The target was a DUF2147 domain-containing protein from Pseudomonadota. Its binding site lay toward the C-terminal end, on a set of strands and their connecting loops, where aromatic side chains mixed with charged ones.

Target sequence: MRRSNFHLLIPILFIAASSSVETFAAEATPIGVWKTVDDDTGEPKSLVRIVDVNGELRGTIEKVFSPPAKKPDPICEKCEGERKDKPVVGMNIMSGLKKSGDLEWSGGEILDPANGKTYRCKVTVIEDGKKLEMRGYVAFFYRTQTWLREE

The starting 66-residue minibinder: FIFDSDEQAETLIRGLRRGEIVTATVKDEDGREWIADSSEMSAEDRAKFLAMVIAEYERRGNIVPQ

Modelled complex:
């Protein structure tokens, strides 16, 4: 008849059951690369890189998805001044945003290269840093887009 | 911007004058929809919004009740 002494093993095997629903510290910041979508079709439109320059956010278009076949390298035909007819890829479209709340940056502007118009804007980091709510204004009226974090 | 109806404008004017929260959806000349939500406005912006609604209501040939 076999006897076995069970060792008093410490049941504190730290199960790194990486069920850590907490991924890497979600970036509660608008800094990063964001995928924008077309308001009408929901299709990916561009990648925008947002950086902080001396406490102000700046956004630059890094990529345009599925440009029209006739214009594979889109330009800002409707822009004014120095941006007129300049390439959309590489264009600074967002500037002047300063932190105005816990997850909110405001007081800045965003350019829409499709119509050459600049709007006052506010951005809010949502869904633990996975999404950016971009809100553009004309006077008191607004439209809202949701951008998806790419990086 | 285009309001849906004179009744919508009347409702907005009444609500704004009473300090009530109002929300409007309007279209621009390209057909895009825009939102105004008075709960997100400062007192100054609510006054400007009221003036804008009144101006458009009067432009359409109506008279704002005193």
């Amino acid at each position: 008849m076999r006897r076995s002494n069970f060792h008093l093993l410490i049941p504190i095997l730290f199960i790194a059951a990486s069920s850590s629903v907490e991924t890497f510290a979600a970036e509660a910041t608008p800094i990063g690369v964001w995928k924008t979508v077309d308001d009408d079709t929901g299709e990916p439109k561009s990648l925008v890189r947002i950086v902080d320059v001396n406490g102000e956010l700046r956004g630059t278009i890094e990529k345009v998805f599925s440009p029209p076949a006739k214009k594979p390298d889109p330009i800002c035909e409707k822009c004014e001044g120095e941006r007129k007819d300049k390439p959309v890829v590489g264009m600074n479209i967002m500037s002047g945003l300063k932190k105005s709340g816990d997850l909110e940056w405001s007081g800045g502007e965003i350019l829409d290269p499709a119509n050459g118009k600049t709007y006052r804007c506010k951005v809010t980091v949502i869904e633990d840093g996975k999404k950016l709510e971009m809100r553009g204004y004309v006077a008191f009226f607004y439209r809202t887009q949701t951008w998806l974090r790419e990086e | 911007f285009i309001f849906d109806s004179d009744e919508q404008a009347e409702t907005l004017i009444r609500g704004l004058r009473r300090g009530e929260i109002v929300t409007a959806t309007v279209k621009d000349e390209d057909g895009r929809e825009w939102i105004a939500d008075s709960s997100e406005m400062s007192a100054e912006d609510r006054a400007k919004f009221l003036a804008m609604v009144i101006a458009e209501y009067e432009r359409r040939g109506n008279i704002v009740p005193q």

All structures and outcomes here were computed, and no statement about binding has been checked by experiment.

The binder's second strand ran alongside the target's Tyr142 and Arg143, and its second helix lay against the target's Phe140 and Phe141. Each step mutated the best design so far, the template, and was compared with it. Throughout, residues numbered above 100 belong to the target and the rest to the binder.

The first step changed Phe1 to Tyr at the binder's N-terminus, where the phenylalanine rested on the target's Val138 and Phe141. Predicted binding stayed about the same, and the starting design remained the template. The tyrosine made no lasting contact, which suggested that the original ring had contributed little.

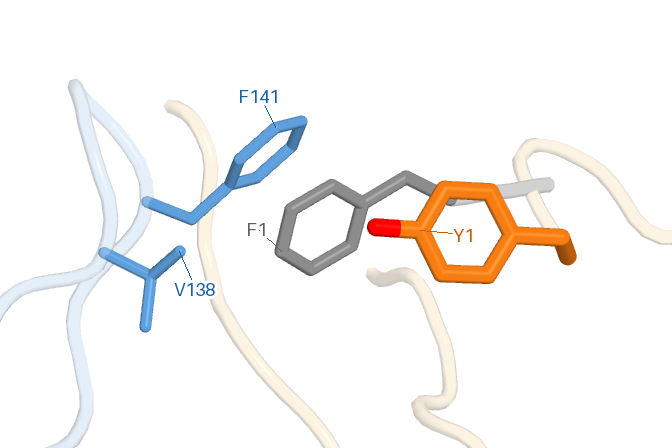
Phe1 to Tyr beside Val138 and Phe141, with the old side chain gray, the new one orange and the target's residues blue. Dashes in these pictures mark polar contacts in a single prediction; some don't hold up in repeat predictions, and the text doesn't count them.

The second step changed Phe1 to Ile, putting a branched aliphatic group in place of the ring on Val138 and Phe141. Again the prediction hardly moved, and the template stood. Isoleucine reached only Phe141, apparently serving about as well as the ring had.

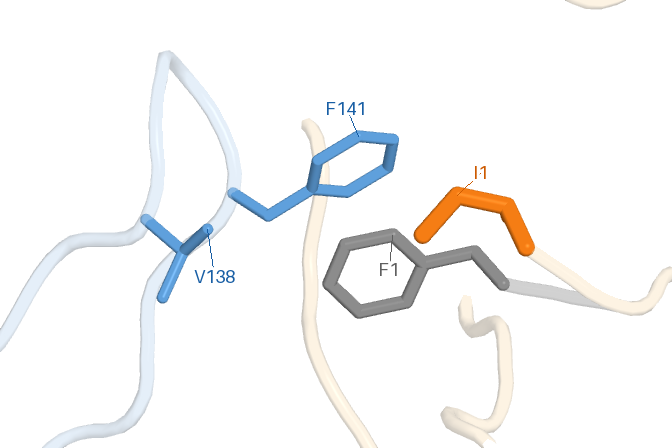
Phe1 to Ile, with the target's Val138 and Phe141.

The third step combined Phe1 to Met, at that same patch, with Ile21 to Leu, at a loop position with no regular target contact. This design was predicted to bind more tightly and became the template. Met1 touched both Val138 and Phe141, while Leu21 stayed off the interface. A flexible, nonpolar chain may have fitted the patch better, although the two mutations were never separated.

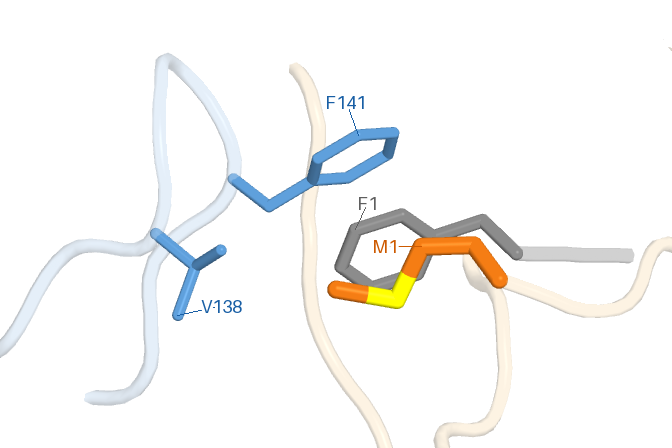
Phe1 to Met, with the target's Val138 and Phe141.

Next came Ala9 to Leu, in the first helix, where the alanine had no steady contact with the target. The model predicted tighter binding, so Leu9 was carried forward with Met1 and Leu21. The leucine also stayed clear of the target, but the binder's Asp37 now lay against Tyr142. The effect was presumably indirect, perhaps through better packing within the binder.

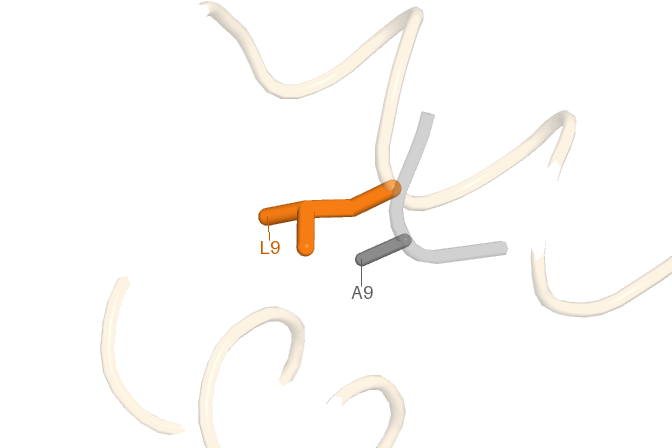
Ala9 to Leu, with no target residue near enough to be drawn.

Step five paired Ile35 to Val with Glu40 to Asp. Ile35, in the second strand, lay against Tyr142 and shared a backbone hydrogen bond with it. Glu40, in the following loop, touched that tyrosine too and formed a salt bridge with Arg135. The pair was predicted to bind more weakly and was dropped. Val35 kept the old interactions and Asp40 kept the salt bridge, but Asp40 no longer touched Tyr142, and the binder's Glu29 lost its bridge to Lys117. Shorter side chains may have covered the tyrosine less well, though neither mutation could be blamed individually.

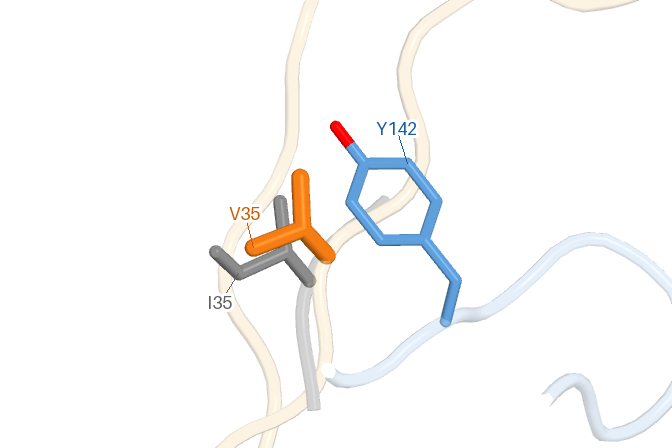
Ile35 to Val, with the target's Tyr142.

Step six changed Glu33 to Asp, at a strand position whose backbone was hydrogen-bonded to Arg143. There was no real change in predicted binding, and the template kept Glu33. The hydrogen bond survived, as seemed reasonable for an interaction that did not use the binder's side chain.

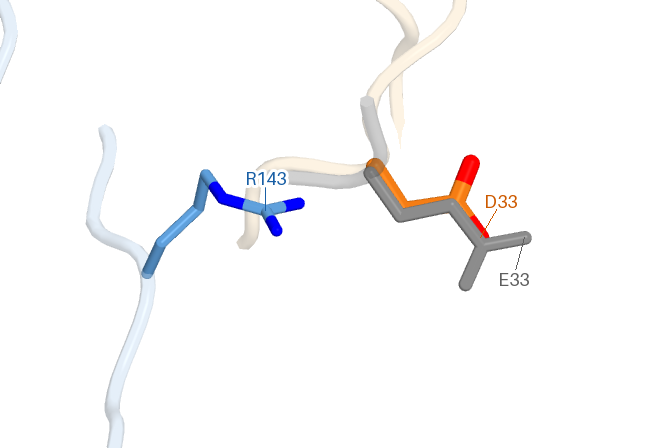
Glu33 to Asp, with the target's Arg143.

Step seven changed Ile35 to Pro, at the residue paired with Tyr142. Weaker binding was predicted, and the mutation was set aside. Proline retained both the packing and the backbone bond, presumably through its carbonyl. Elsewhere, Phe3 gained contact with Phe141 and Lys48 with Phe140, but Met1 left Phe141, Asp37 left Tyr142, and Arg32 lost its salt bridge with Asp112. Proline's constrained backbone suits strands poorly and probably disturbed its neighbors.

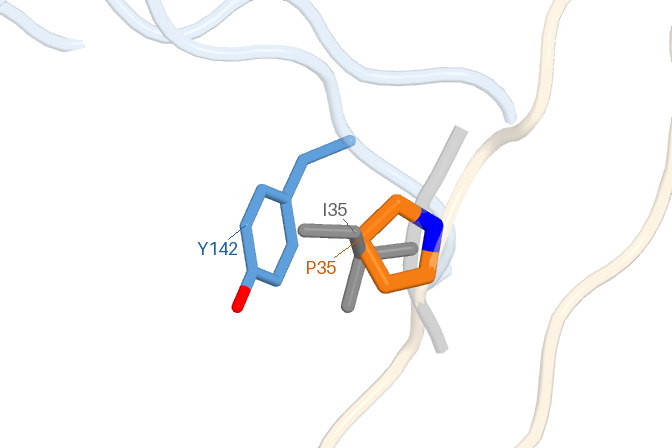
Ile35 to Pro, with the target's Tyr142.

In step eight, Met1 to Arg replaced the side chain lying on Val138 and Phe141. This variant was predicted to bind far more weakly and was discarded. Arginine found no stable partner, and Asp37 came away from Tyr142. A charged group was probably a poor match for this nonpolar patch.

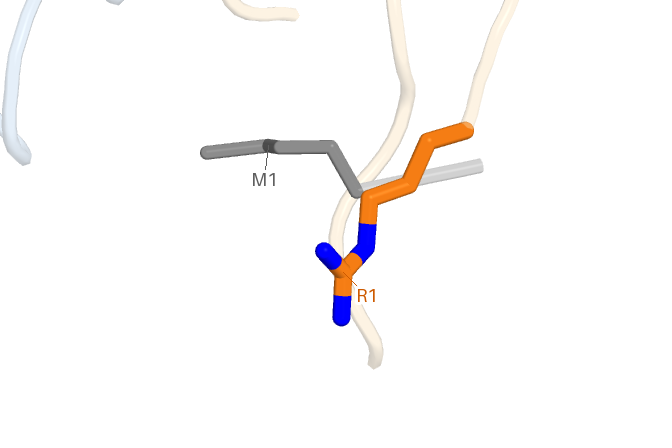
Met1 to Arg, with the old binder laid onto the new pose and no target residue close enough to draw.

Step nine made two mutations, Val26 to Phe and Trp34 to Ile. Val26, in the first strand, touched Phe141. Trp34, in the second, spread across Tyr119, Tyr137, Val138, Phe141, Tyr142 and Arg143. The design was predicted to bind much more weakly and went no further. Phe26 still met Phe141, but Ile34 reached only Phe141 and Arg143. Met1 left Val138, and the salt bridges to Lys117 and Asp112 broke, although Glu40 found new polar partners in Lys122 and Tyr137. Losing the broad indole ring was a plausible cause, but crowding by Phe26 could also have contributed.

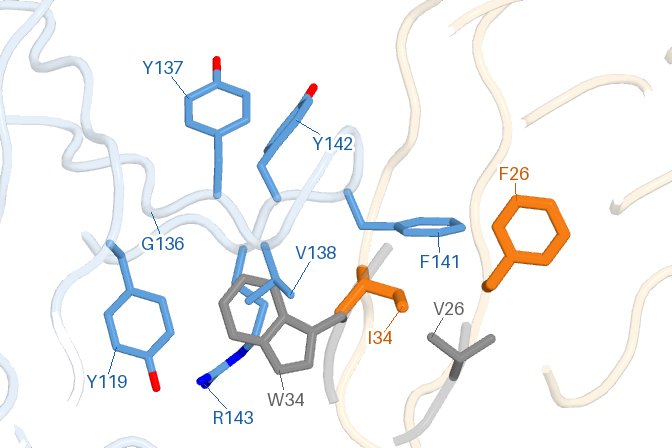
Trp34 to Ile and Val26 to Phe, with target residues including Tyr119, Tyr137, Val138, Phe141, Tyr142 and Arg143.

Step ten joined Phe3 to Ser with Ile35 to Thr. Phe3, in the N-terminal loop, only grazed Phe141, while Ile35 was paired with Tyr142. The prediction was for far weaker binding, and the template stayed. Thr35 preserved the interactions with Tyr142, but Ser3 made no steady contact, the binder shifted on the target, and Met1 lost both Val138 and Phe141. Phe3 might have been holding the N-terminus in place, though this step alone could not separate the mutations.

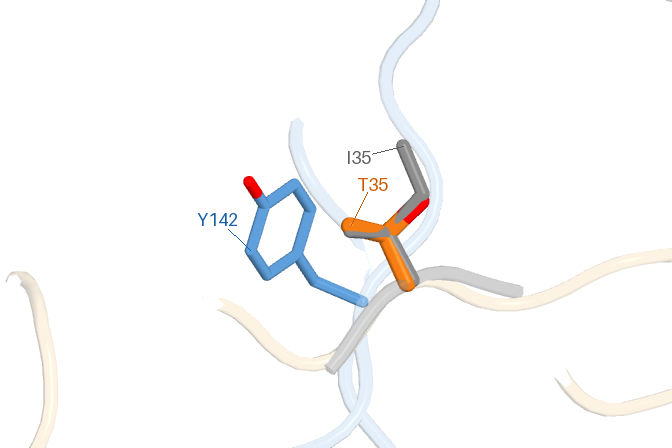
Ile35 to Thr, with the target's Tyr142.

Step eleven combined Met1 to Gly, at the Val138 and Phe141 patch, with Lys48 to Asp, at a second-helix position that brushed Phe140. Together they were predicted to bind more weakly, and neither was kept. Gly1 made no lasting contact, Asp48 still only skimmed Phe140, and the binder's Phe49 parted from Phe141. Either the missing nonpolar side chain or the reversed charge could have been responsible.

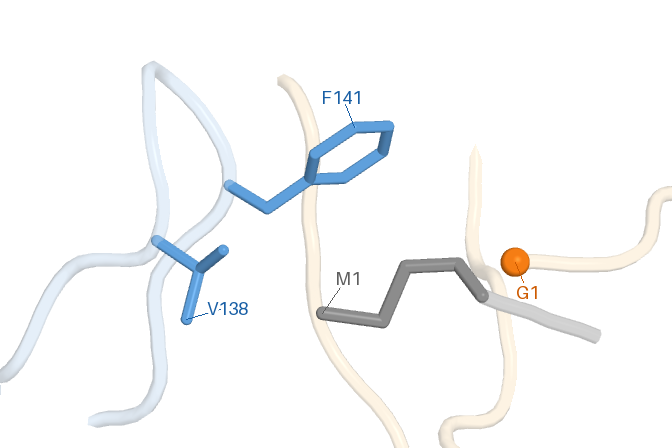
Met1 to Gly, with the target's Val138 and Phe141.

Step twelve changed Ala36 to Leu, in the second strand, where the small methyl group sat against Phe141. Predicted binding became much weaker, so the alanine stayed. Leucine touched Phe140 as well as Phe141, and Phe3 and Lys48 also gained contacts with these rings. The added contacts did not explain the result; possibly the space was too tight to take leucine without strain.

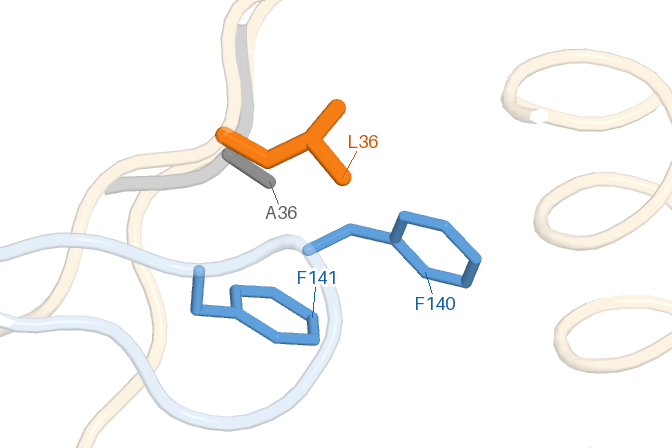
Ala36 to Leu, with the target's Phe140 and Phe141.

Step thirteen changed Met1 to Tyr, again at Val138 and Phe141. The variant was predicted to bind far more weakly and was not adopted. Tyrosine touched only Phe141, and Glu29 lost its bridge to Lys117. The same residue had made little difference in step one, but there it replaced phenylalanine in a different template. A rigid ring may have been unable to reproduce methionine's fit.

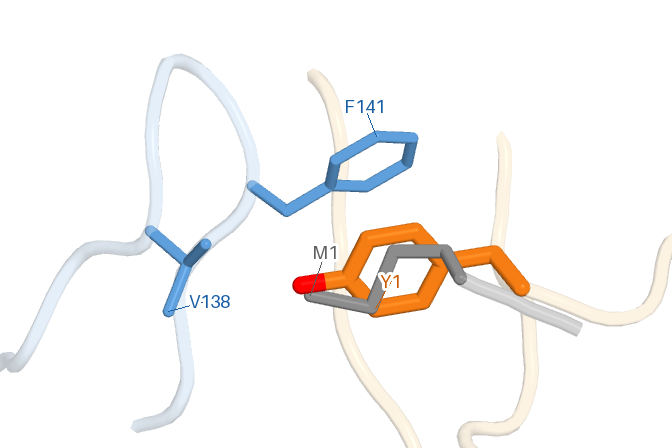
Met1 to Tyr, with the target's Val138 and Phe141.

Step fourteen made Ile35 to Thr by itself, at the position paired with Tyr142. The design was predicted to bind about as tightly as the template, which was retained. Threonine kept the packing and the backbone bond, and the binder's Asp30 gained a salt bridge with Lys117. Like isoleucine, threonine is beta-branched and suits a strand. This pointed to Phe3 to Ser as the main problem in step ten, and hinted that Glu40 to Asp had mattered in step five.

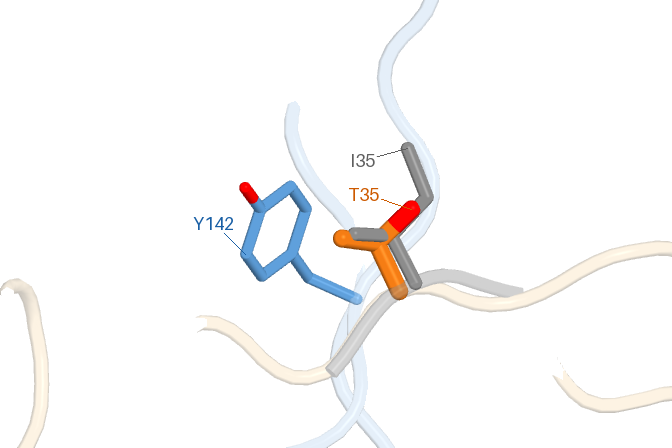
Ile35 to Thr as a single mutation, with the target's Tyr142.

Step fifteen changed Trp34 to Glu, replacing the ring that spanned the site from Tyr119 to Arg143. Far weaker binding was predicted, and the tryptophan remained. Glutamate touched only Phe141 and Arg143, and the binder moved. Met1 left Val138, Arg32 lost its bridge to Asp112, and Glu33 lost its backbone bond to Arg143. With both a nonpolar and an acidic replacement covering less of the site, the large aromatic ring looked like the anchor.

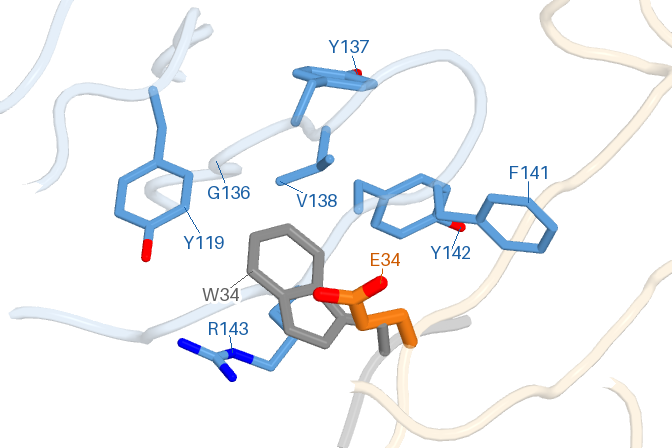
Trp34 to Glu, with target residues including Tyr119, Tyr137, Val138, Phe141, Tyr142 and Arg143.

Step sixteen changed Phe3 to Gln, at the loop position that lightly touched Phe141. This design was predicted to bind much more weakly and was left behind. Glutamine made no steady contact, and Met1 came off both Val138 and Phe141, just as it had with Ser3. Phe3 therefore seemed to matter mainly by positioning the N-terminus.

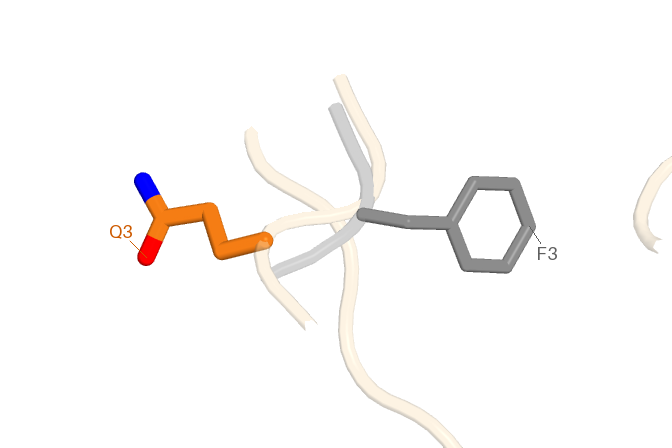
Phe3 to Gln, with the old binder laid onto the new pose and no target residue near enough to show.

Step seventeen changed Met1 to Ser, at the contact with Val138 and Phe141. The model predicted weaker binding, and the template held. Serine did not stay in touch with the target, probably being too short and polar to cover the patch.

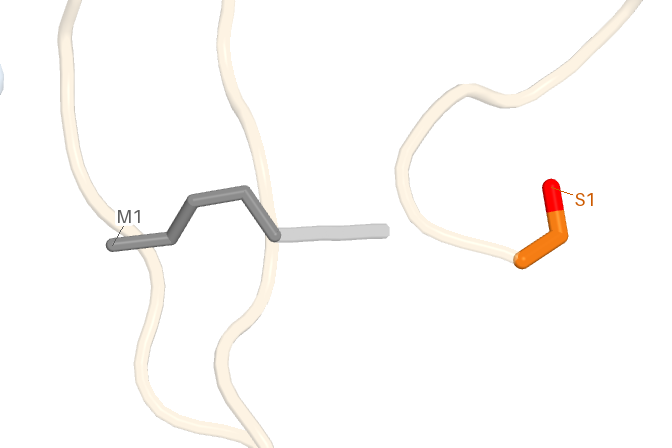
Met1 to Ser, with the old binder laid onto the new pose and no target residue within drawing range.

The best design overall was thus the template from step four, carrying Phe1 to Met, Ala9 to Leu and Ile21 to Leu. It was predicted to bind far more tightly than the starting design, with a confidently modelled interface.

Its sequence: MIFDSDEQLETLIRGLRRGELVTATVKDEDGREWIADSSEMSAEDRAKFLAMVIAEYERRGNIVPQ

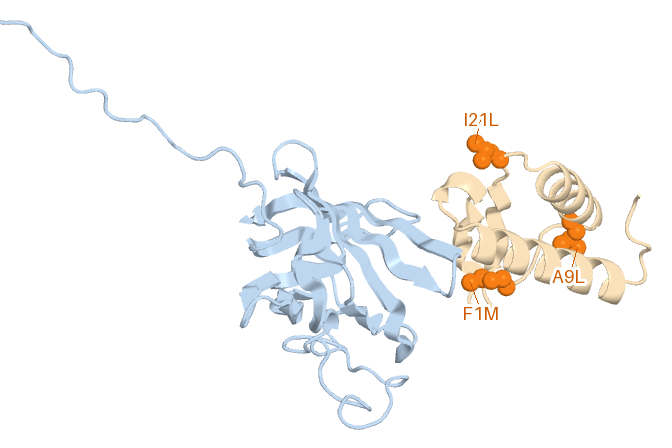
The whole final complex, with the target pale blue, the binder pale orange and the side chains that differ from the start as orange spheres.

For this target, the predictions favored a nonpolar center built around tryptophan at binder position 34 and a small alanine at 36. Val26, Met41, Phe49 and Met52 helped cover the target's Phe140 and Phe141. Flexible methionine did best at position 1, apparently supported by phenylalanine at 3, and leucine at 9 helped from outside the interface. Positions 33 and 35 supplied backbone hydrogen bonds, and tolerated aspartate and threonine respectively. Around this center, the best model paired the binder's Glu29, Arg32 and Glu40 with the target's Lys117, Asp112 and Arg135, although those residues were never mutated alone.

The predictions argued against replacing Trp34, enlarging Ala36, putting proline at 35 or a polar residue at 3, and exchanging Met1 for a charged, tiny or aromatic side chain.